Client: The target is a type II toxin-antitoxin system MqsR family toxin from Exiguobacterium.

Target sequence: MVNDDNECSRSAKENAATSLVNKEVTSLEVFLEEIKTLIKSGKRRFVMRKDIRGHDYIHHLSNLGLTTIEEAWKEILQLESKHYFQGPEEDYKYQSQGKVIWVFKKNINETVTYIKLKIDPSSQQCVCLSFHEDYP

Starting binder: QLALLRDESSEAYRQAKAAVLGGLRAAPQAGLAEASEDVRALFRLFSPSSRYRILRQGKDEERRRRAARGEPSSEEEEEQQQQQ

The predicted pose of the binder on its target:
Amino acid sequence: MVNDDNECSRSAKENAATSLVNKEVTSLEVFLEEIKTLIKSGKRRFVMRKDIRGHDYIHHLSNLGLTTIEEAWKEILQLESKHYFQGPEEDYKYQSQGKVIWVFKKNINETVTYIKLKIDPSSQQCVCLSFHEDYP
Amino acid sequence: QLALLRDESSEAYRQAKAAVLGGLRAAPQAGLAEASEDVRALFRLFSPSSRYRILRQGKDEERRRRAARGEPSSEEEEEQQQQQ
């Protein structure tokens, strides 16, 4: 009776832990597949306006040794699970959207690059919110 | 290997800048992605501020060329790409 209770409880804990890990891996892999499909179909938006520091996308691309938004999208298409850094997290400006923000870090021309992405629920576009050298 | 291209009055700087601007002109949409690796490497040898100025100059020159031909700006072309 006690052994059966302990084994049942331990088995439930192991199943729950395994299920949680599988859910997280599936979520990241699903996101990566979805953004690549959206990018290739042209359902994509690169934020071009100046950021709060006054730097536009040309400034960030030039820092990374890139010259066009298309080059940035080609780098984003190369993202893999190993580039994962953070997320999913809430967009603090649109908290009703839920946890939609994903952050990746990838070396581009020997520079660690911070890449922040979301799938906008209303437009169903992959939005690149940040694409710049990583700050310490 | 070339040192960083810092002296804007040097012949090396001028030749490298001309090569980069030539690559940008040849493929305005693709940028240097369609240029030779030598040209891409030259661009990366510039300081960050020089890269920004060169890239901005290339975009301004393309805007002027398109206006002279009655064509949409490069911003409109990039927006069209974002719709694909």

Consultant: All structures and binding effects here are computed predictions, not measurements.

Client: How would a binder carrying A30Y + R51H + E78L fare? R51 hydrogen-bonds to the backbone of target S62 and N63. A30 grazes target T67, T68 and E71, and E78 grazes target M48 and I69.

Consultant: Likely far worse than the start, with no reliable pose. Histidine may be too short to replace arginine's hydrogen bonds, though any of the mutations could be responsible.

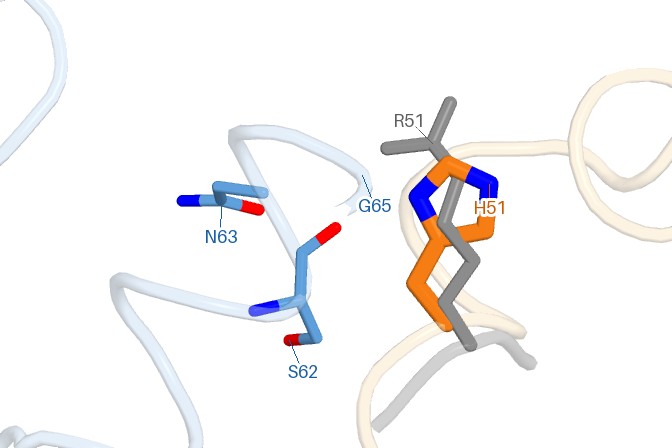
R51H beside target S62, N63 and G65, with the old side chain gray, the new orange and the target blue. In every panel, a dashed line is a polar contact in that particular model; the description keeps to bonds found in a majority of the models.

Client: Which way does E8P + Q80E shift affinity? Neither E8, in a loop, nor Q80, in helix 4, steadily touches the target.

Consultant: Upward, by prediction, so this becomes the parent sequence. Neither new residue makes steady contact, but binder K59 and Q82 gain hydrogen bonds to the backbone of target T67 and M48, respectively. Any benefit seems indirect.

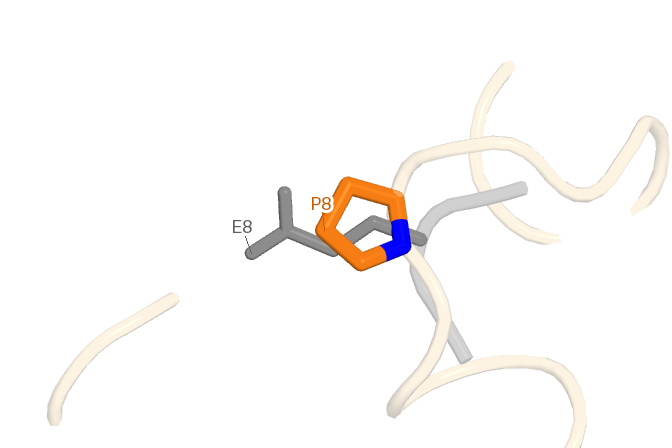
E8P, with no target residue near enough to draw.

Client: Does F43D + P48I + E78D give better affinity? F43, in helix 2, rests on target G65 and T67, P48 brushes target N63, and E78 lies against target M48.

Consultant: No, predicted affinity is far poorer, and the placement is uncertain. Aspartate may bury a charge where a ring covered the target's loop.

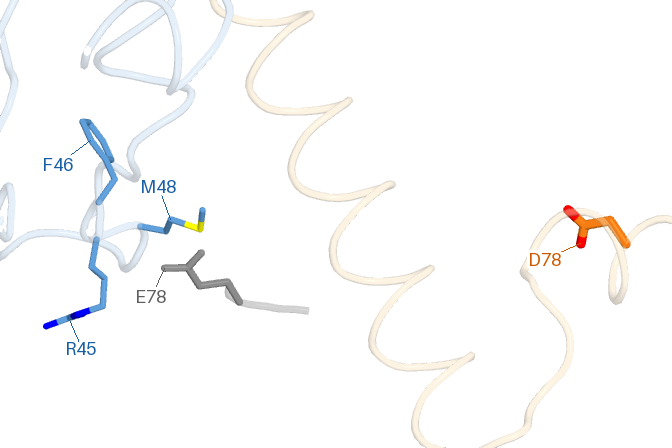
E78D near target R45, F46 and M48.

Client: Does A30W + G31N + F43M enhance binding? A30 and G31 skim the target around T68, and F43 covers target G65 and T67.

Consultant: No, modelled binding falls sharply, without a dependable pose. Methionine is hydrophobic but lacks a flat face, and the other mutations may crowd the end of helix 1.

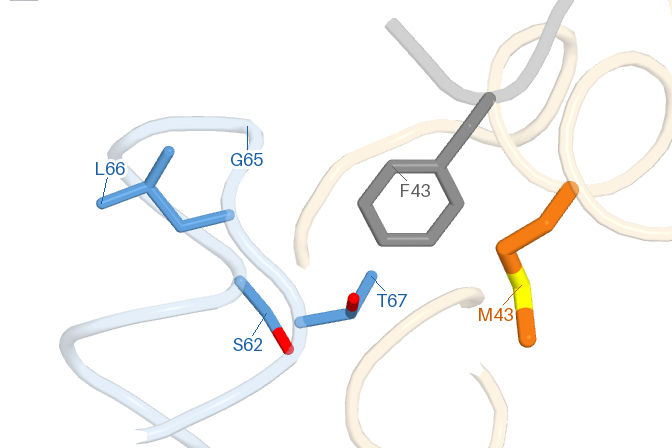
F43M beside target S62, G65, L66 and T67.

Client: Is E78Y + Q82W favourable? E78 touches target M48, and Q82 hydrogen-bonds to the backbone of target F46, M48 and R49.

Consultant: It is predicted to be neutral, so the parent sequence stays. In a shifted pose, Y78 hydrogen-bonds to target F46's backbone and W82 lies on target G42, R44, R45 and Q125. Binder L32 and A33 lose their contacts, perhaps cancelling the gains.

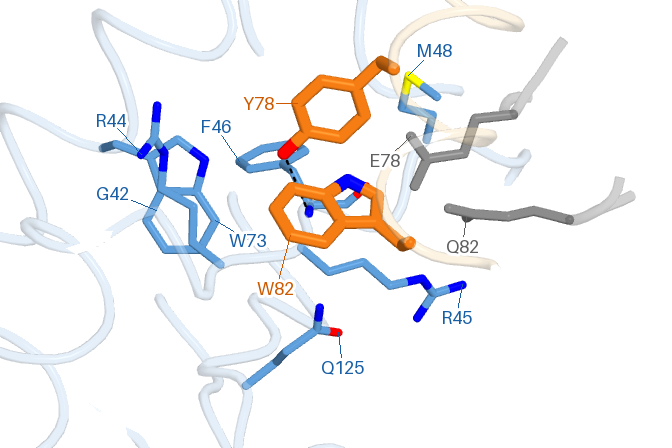
Q82W and E78Y among target G42, R44, R45, F46, M48, W73 and Q125.

Client: Would R51L + L55Y + E75D gain or lose affinity? R51 bonds to target S62's backbone, L55 nestles against target I58, S62 and T67, and E75 hydrogen-bonds to target Y57.

Consultant: It likely loses a great deal, and no convincing pose emerges. Leucine's side chain cannot hydrogen-bond, and tyrosine may overfill the space at 55.

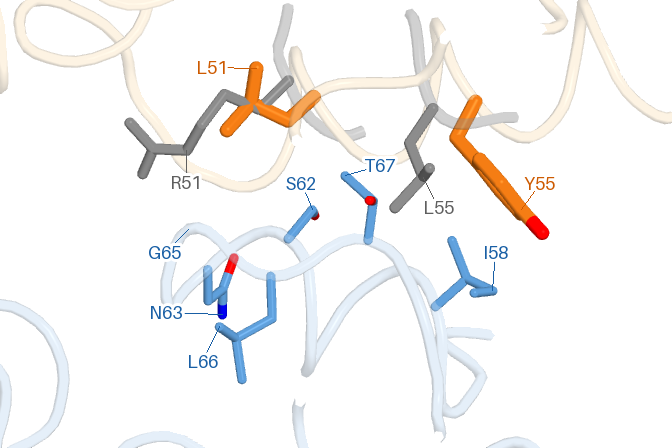
L55Y and R51L near target I58, S62, N63, G65, L66 and T67.

Client: How would Q15R + A33D + A35P fare? Only A33, in the loop after helix 1, has a steady contact, with target E71.

Consultant: Likely better, making it the new parent sequence. D33 meets target E70, P35 meets target T67, and R15 stays clear. Binder L32 lets go of T67, while binder E34 forms a salt bridge with target K74. Proline may help hold the loop in this arrangement.

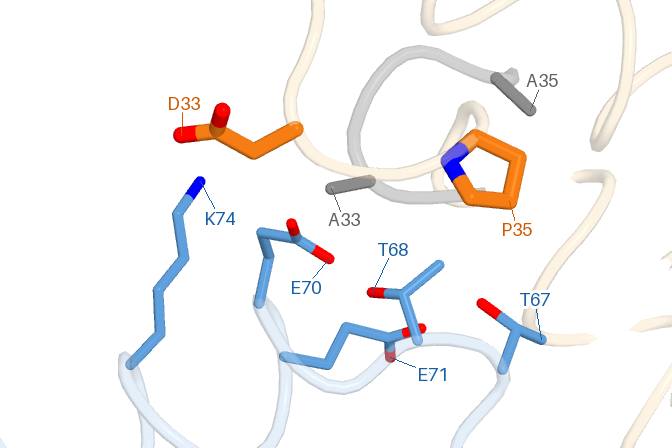
A33D and A35P beside target T67, T68, E70, E71 and K74.

Client: Where does L24E + D33L + E79R take affinity? L24 leans on target T67, D33 on target E70, and E79 on target M48 and Y57.

Consultant: Steeply downward, in the model. The pose moves, E24 and L33 keep only glancing contacts, and R79 has no steady partner. Losing hydrophobic cover over target T67 plausibly contributes.

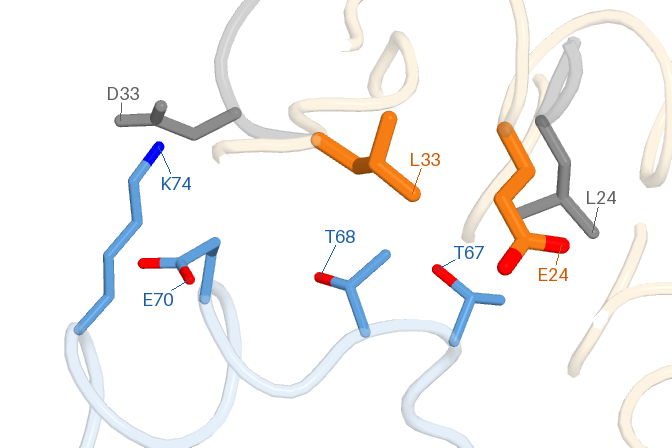
D33L and L24E near target T67, T68, E70 and K74.

Client: Does F43T + R44M improve affinity? F43 spans target G65, L66 and T67, and binder R44 touches target G65 and N109.

Consultant: No, computed affinity is much poorer, with no trustworthy pose. Threonine is probably too small to span that loop, and methionine lacks arginine's polar tip.

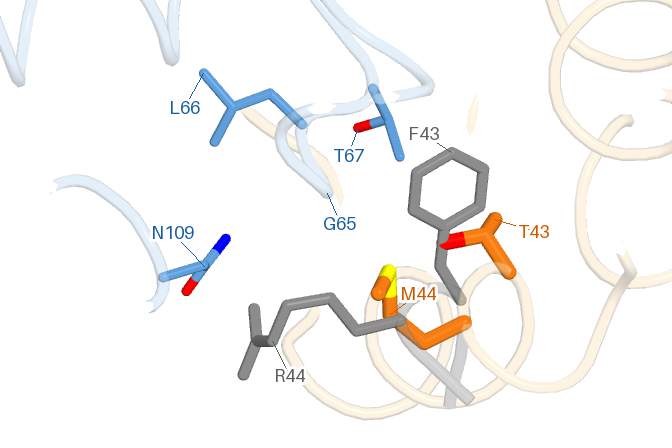
F43T and R44M beside target G65, L66, T67 and N109.

Client: Does R51F + E79D + Q83R enhance binding? R51 bonds to target S62's backbone, E79 contacts target M48 and Y57, and Q83 grazes target R49 and K50.

Consultant: No, it is expected to reduce binding greatly, and the pose is unresolved. Phenylalanine offers no hydrogen bond, and R83 may be repelled by those basic target residues.

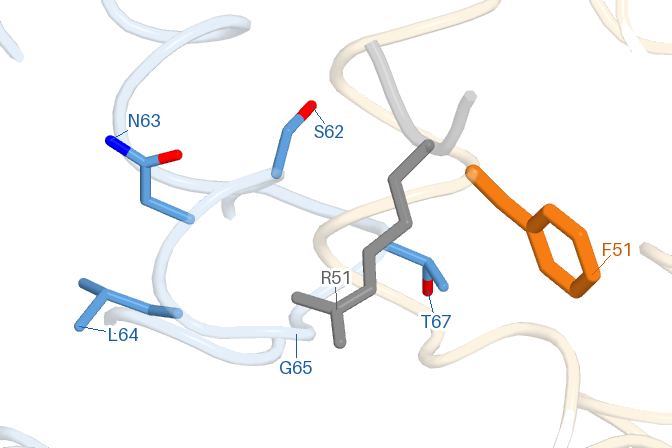
R51F near target S62, N63, L64, G65 and T67.

Client: Is F43L + R51Q + E78D a favourable change? F43 and R51 both touch target G65, R51 also bonds to target S62, and E78 brushes target M48.

Consultant: No, it is predicted to be strongly unfavourable, with no settled pose. Leucine stays hydrophobic and glutamine polar, but they may lack the shape and reach needed.

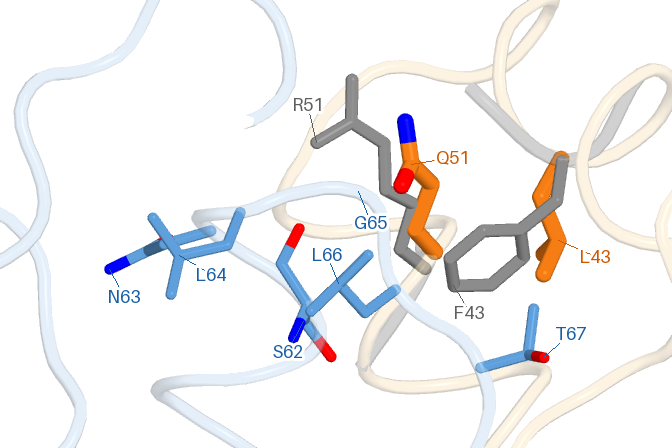
R51Q and F43L beside target residues S62 through T67.

Client: Is R40K + F43Q + K59R likely to gain affinity? R40 forms a salt bridge with target E71, F43 covers target G65 to T67, and K59 rests on target I58.

Consultant: It likely loses heavily, and cannot be placed reliably. Since the other mutations keep their charge, suspicion falls on losing the ring at 43.

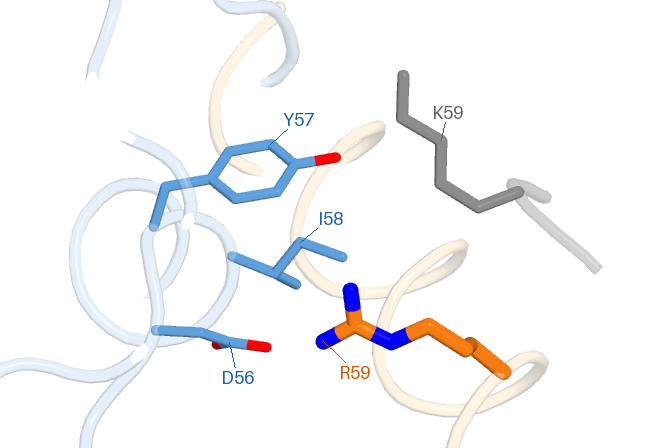
K59R near target D56, Y57 and I58.

Client: How would G22A + E78Q + E79Q compare? G22, in helix 1, has no steady contact, E78 skims target M48, and E79 touches target M48 and Y57.

Consultant: Likely better, and it becomes the parent sequence. Of the new residues, only Q79 keeps a steady contact, with target M48. Binder E76 gains target Y57 and I69, and binder E80 reaches M48 as Q82 leaves it. Alanine may steady helix 1, and shedding charge may ease repulsion within acidic helix 4.

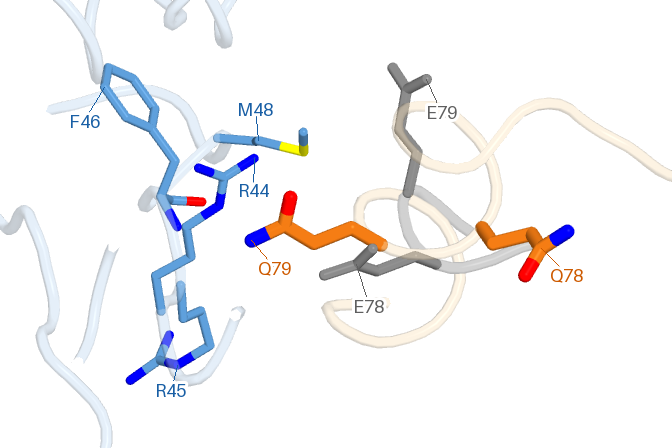
E79Q and E78Q beside target R44, R45, F46 and M48.

Client: Which way does D33S + L42R + R56L move affinity? D33 forms a salt bridge with target K74 but sits near acidic E70. Binder R56 pairs with target D56 and touches I58, while L42 has no steady contact.

Consultant: Neither way: affinity is likely unchanged, and the parent sequence stands. S33 still touches target E70, L56 still touches target I58, and R42 has no steady partner. Both salt bridges seem dispensable, though relieving repulsion from E70 may compensate.

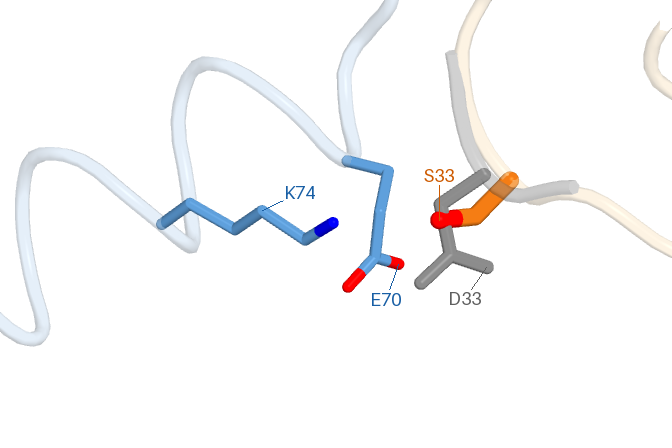
D33S beside target E70 and K74.

Client: Does L24S + E34L + Y52G give better affinity? L24 touches target T67, E34 pairs with target K74, and Y52 lies on target I58 and H59.

Consultant: No, predicted affinity is far poorer, with no credible pose. Removing two large side chains and a salt bridge probably strips away too much.

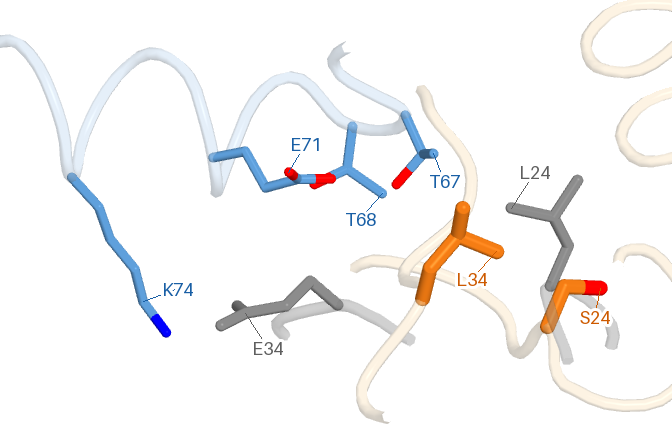
E34L and L24S near target T67, T68, E71 and K74.

Client: Does L55E + E76L enhance binding? L55 sits against target I58 and T67, and E76 hydrogen-bonds to target Y57.

Consultant: No, modelled binding drops greatly, leaving the pose in doubt. Glutamate may put charge on a hydrophobic patch, while leucine gives up the hydrogen bond.

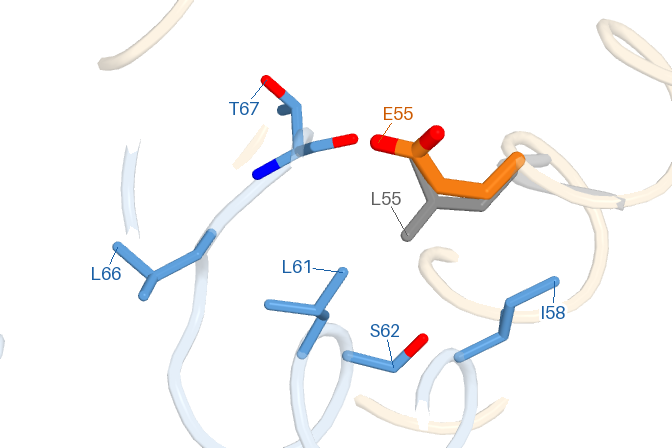
L55E among target I58, L61, S62, L66 and T67.

Client: Which design comes out best?

Consultant: The one carrying E8P + Q15R + G22A + A33D + A35P + E78Q + E79Q + Q80E. It is predicted to bind far better than the start, with a confidently modelled interface.

Final sequence: QLALLRDPSSEAYRRAKAAVLAGLRAAPQAGLDEPSEDVRALFRLFSPSSRYRILRQGKDEERRRRAARGEPSSEEEQQEQQQQ

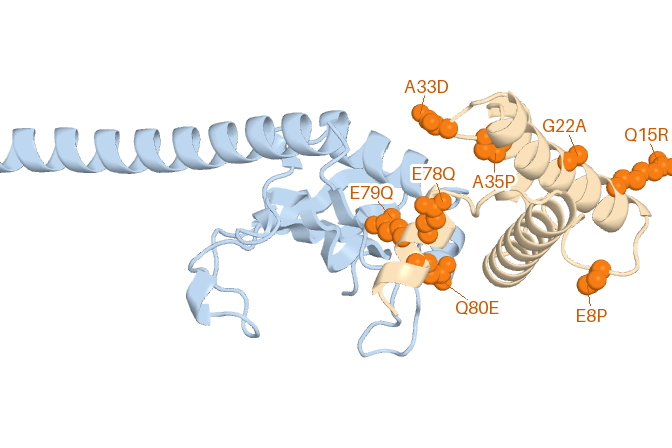
The final complex, with the target pale blue, the binder pale orange and changed side chains as orange spheres.

Client: What does this target want from a binder?

Consultant: The predictions favor hydrophobic cover over target I58 and the G65 to T67 loop, from binder L24, P35, F43, Y52 and L55, with binder R51 hydrogen-bonding to target S62's backbone. Around that core, they favor an acid at binder 34 for target K74, a base at 40 for target E71, and polar helix 4 residues along target M48 and Y57. Binder positions 56, 78 and 82 appear more forgiving.

Avoid replacing F43 or R51, or putting charge at 24 or 55. Every variant doing so is predicted to bind far worse, although mutations always come in groups, so no single one can be blamed with certainty.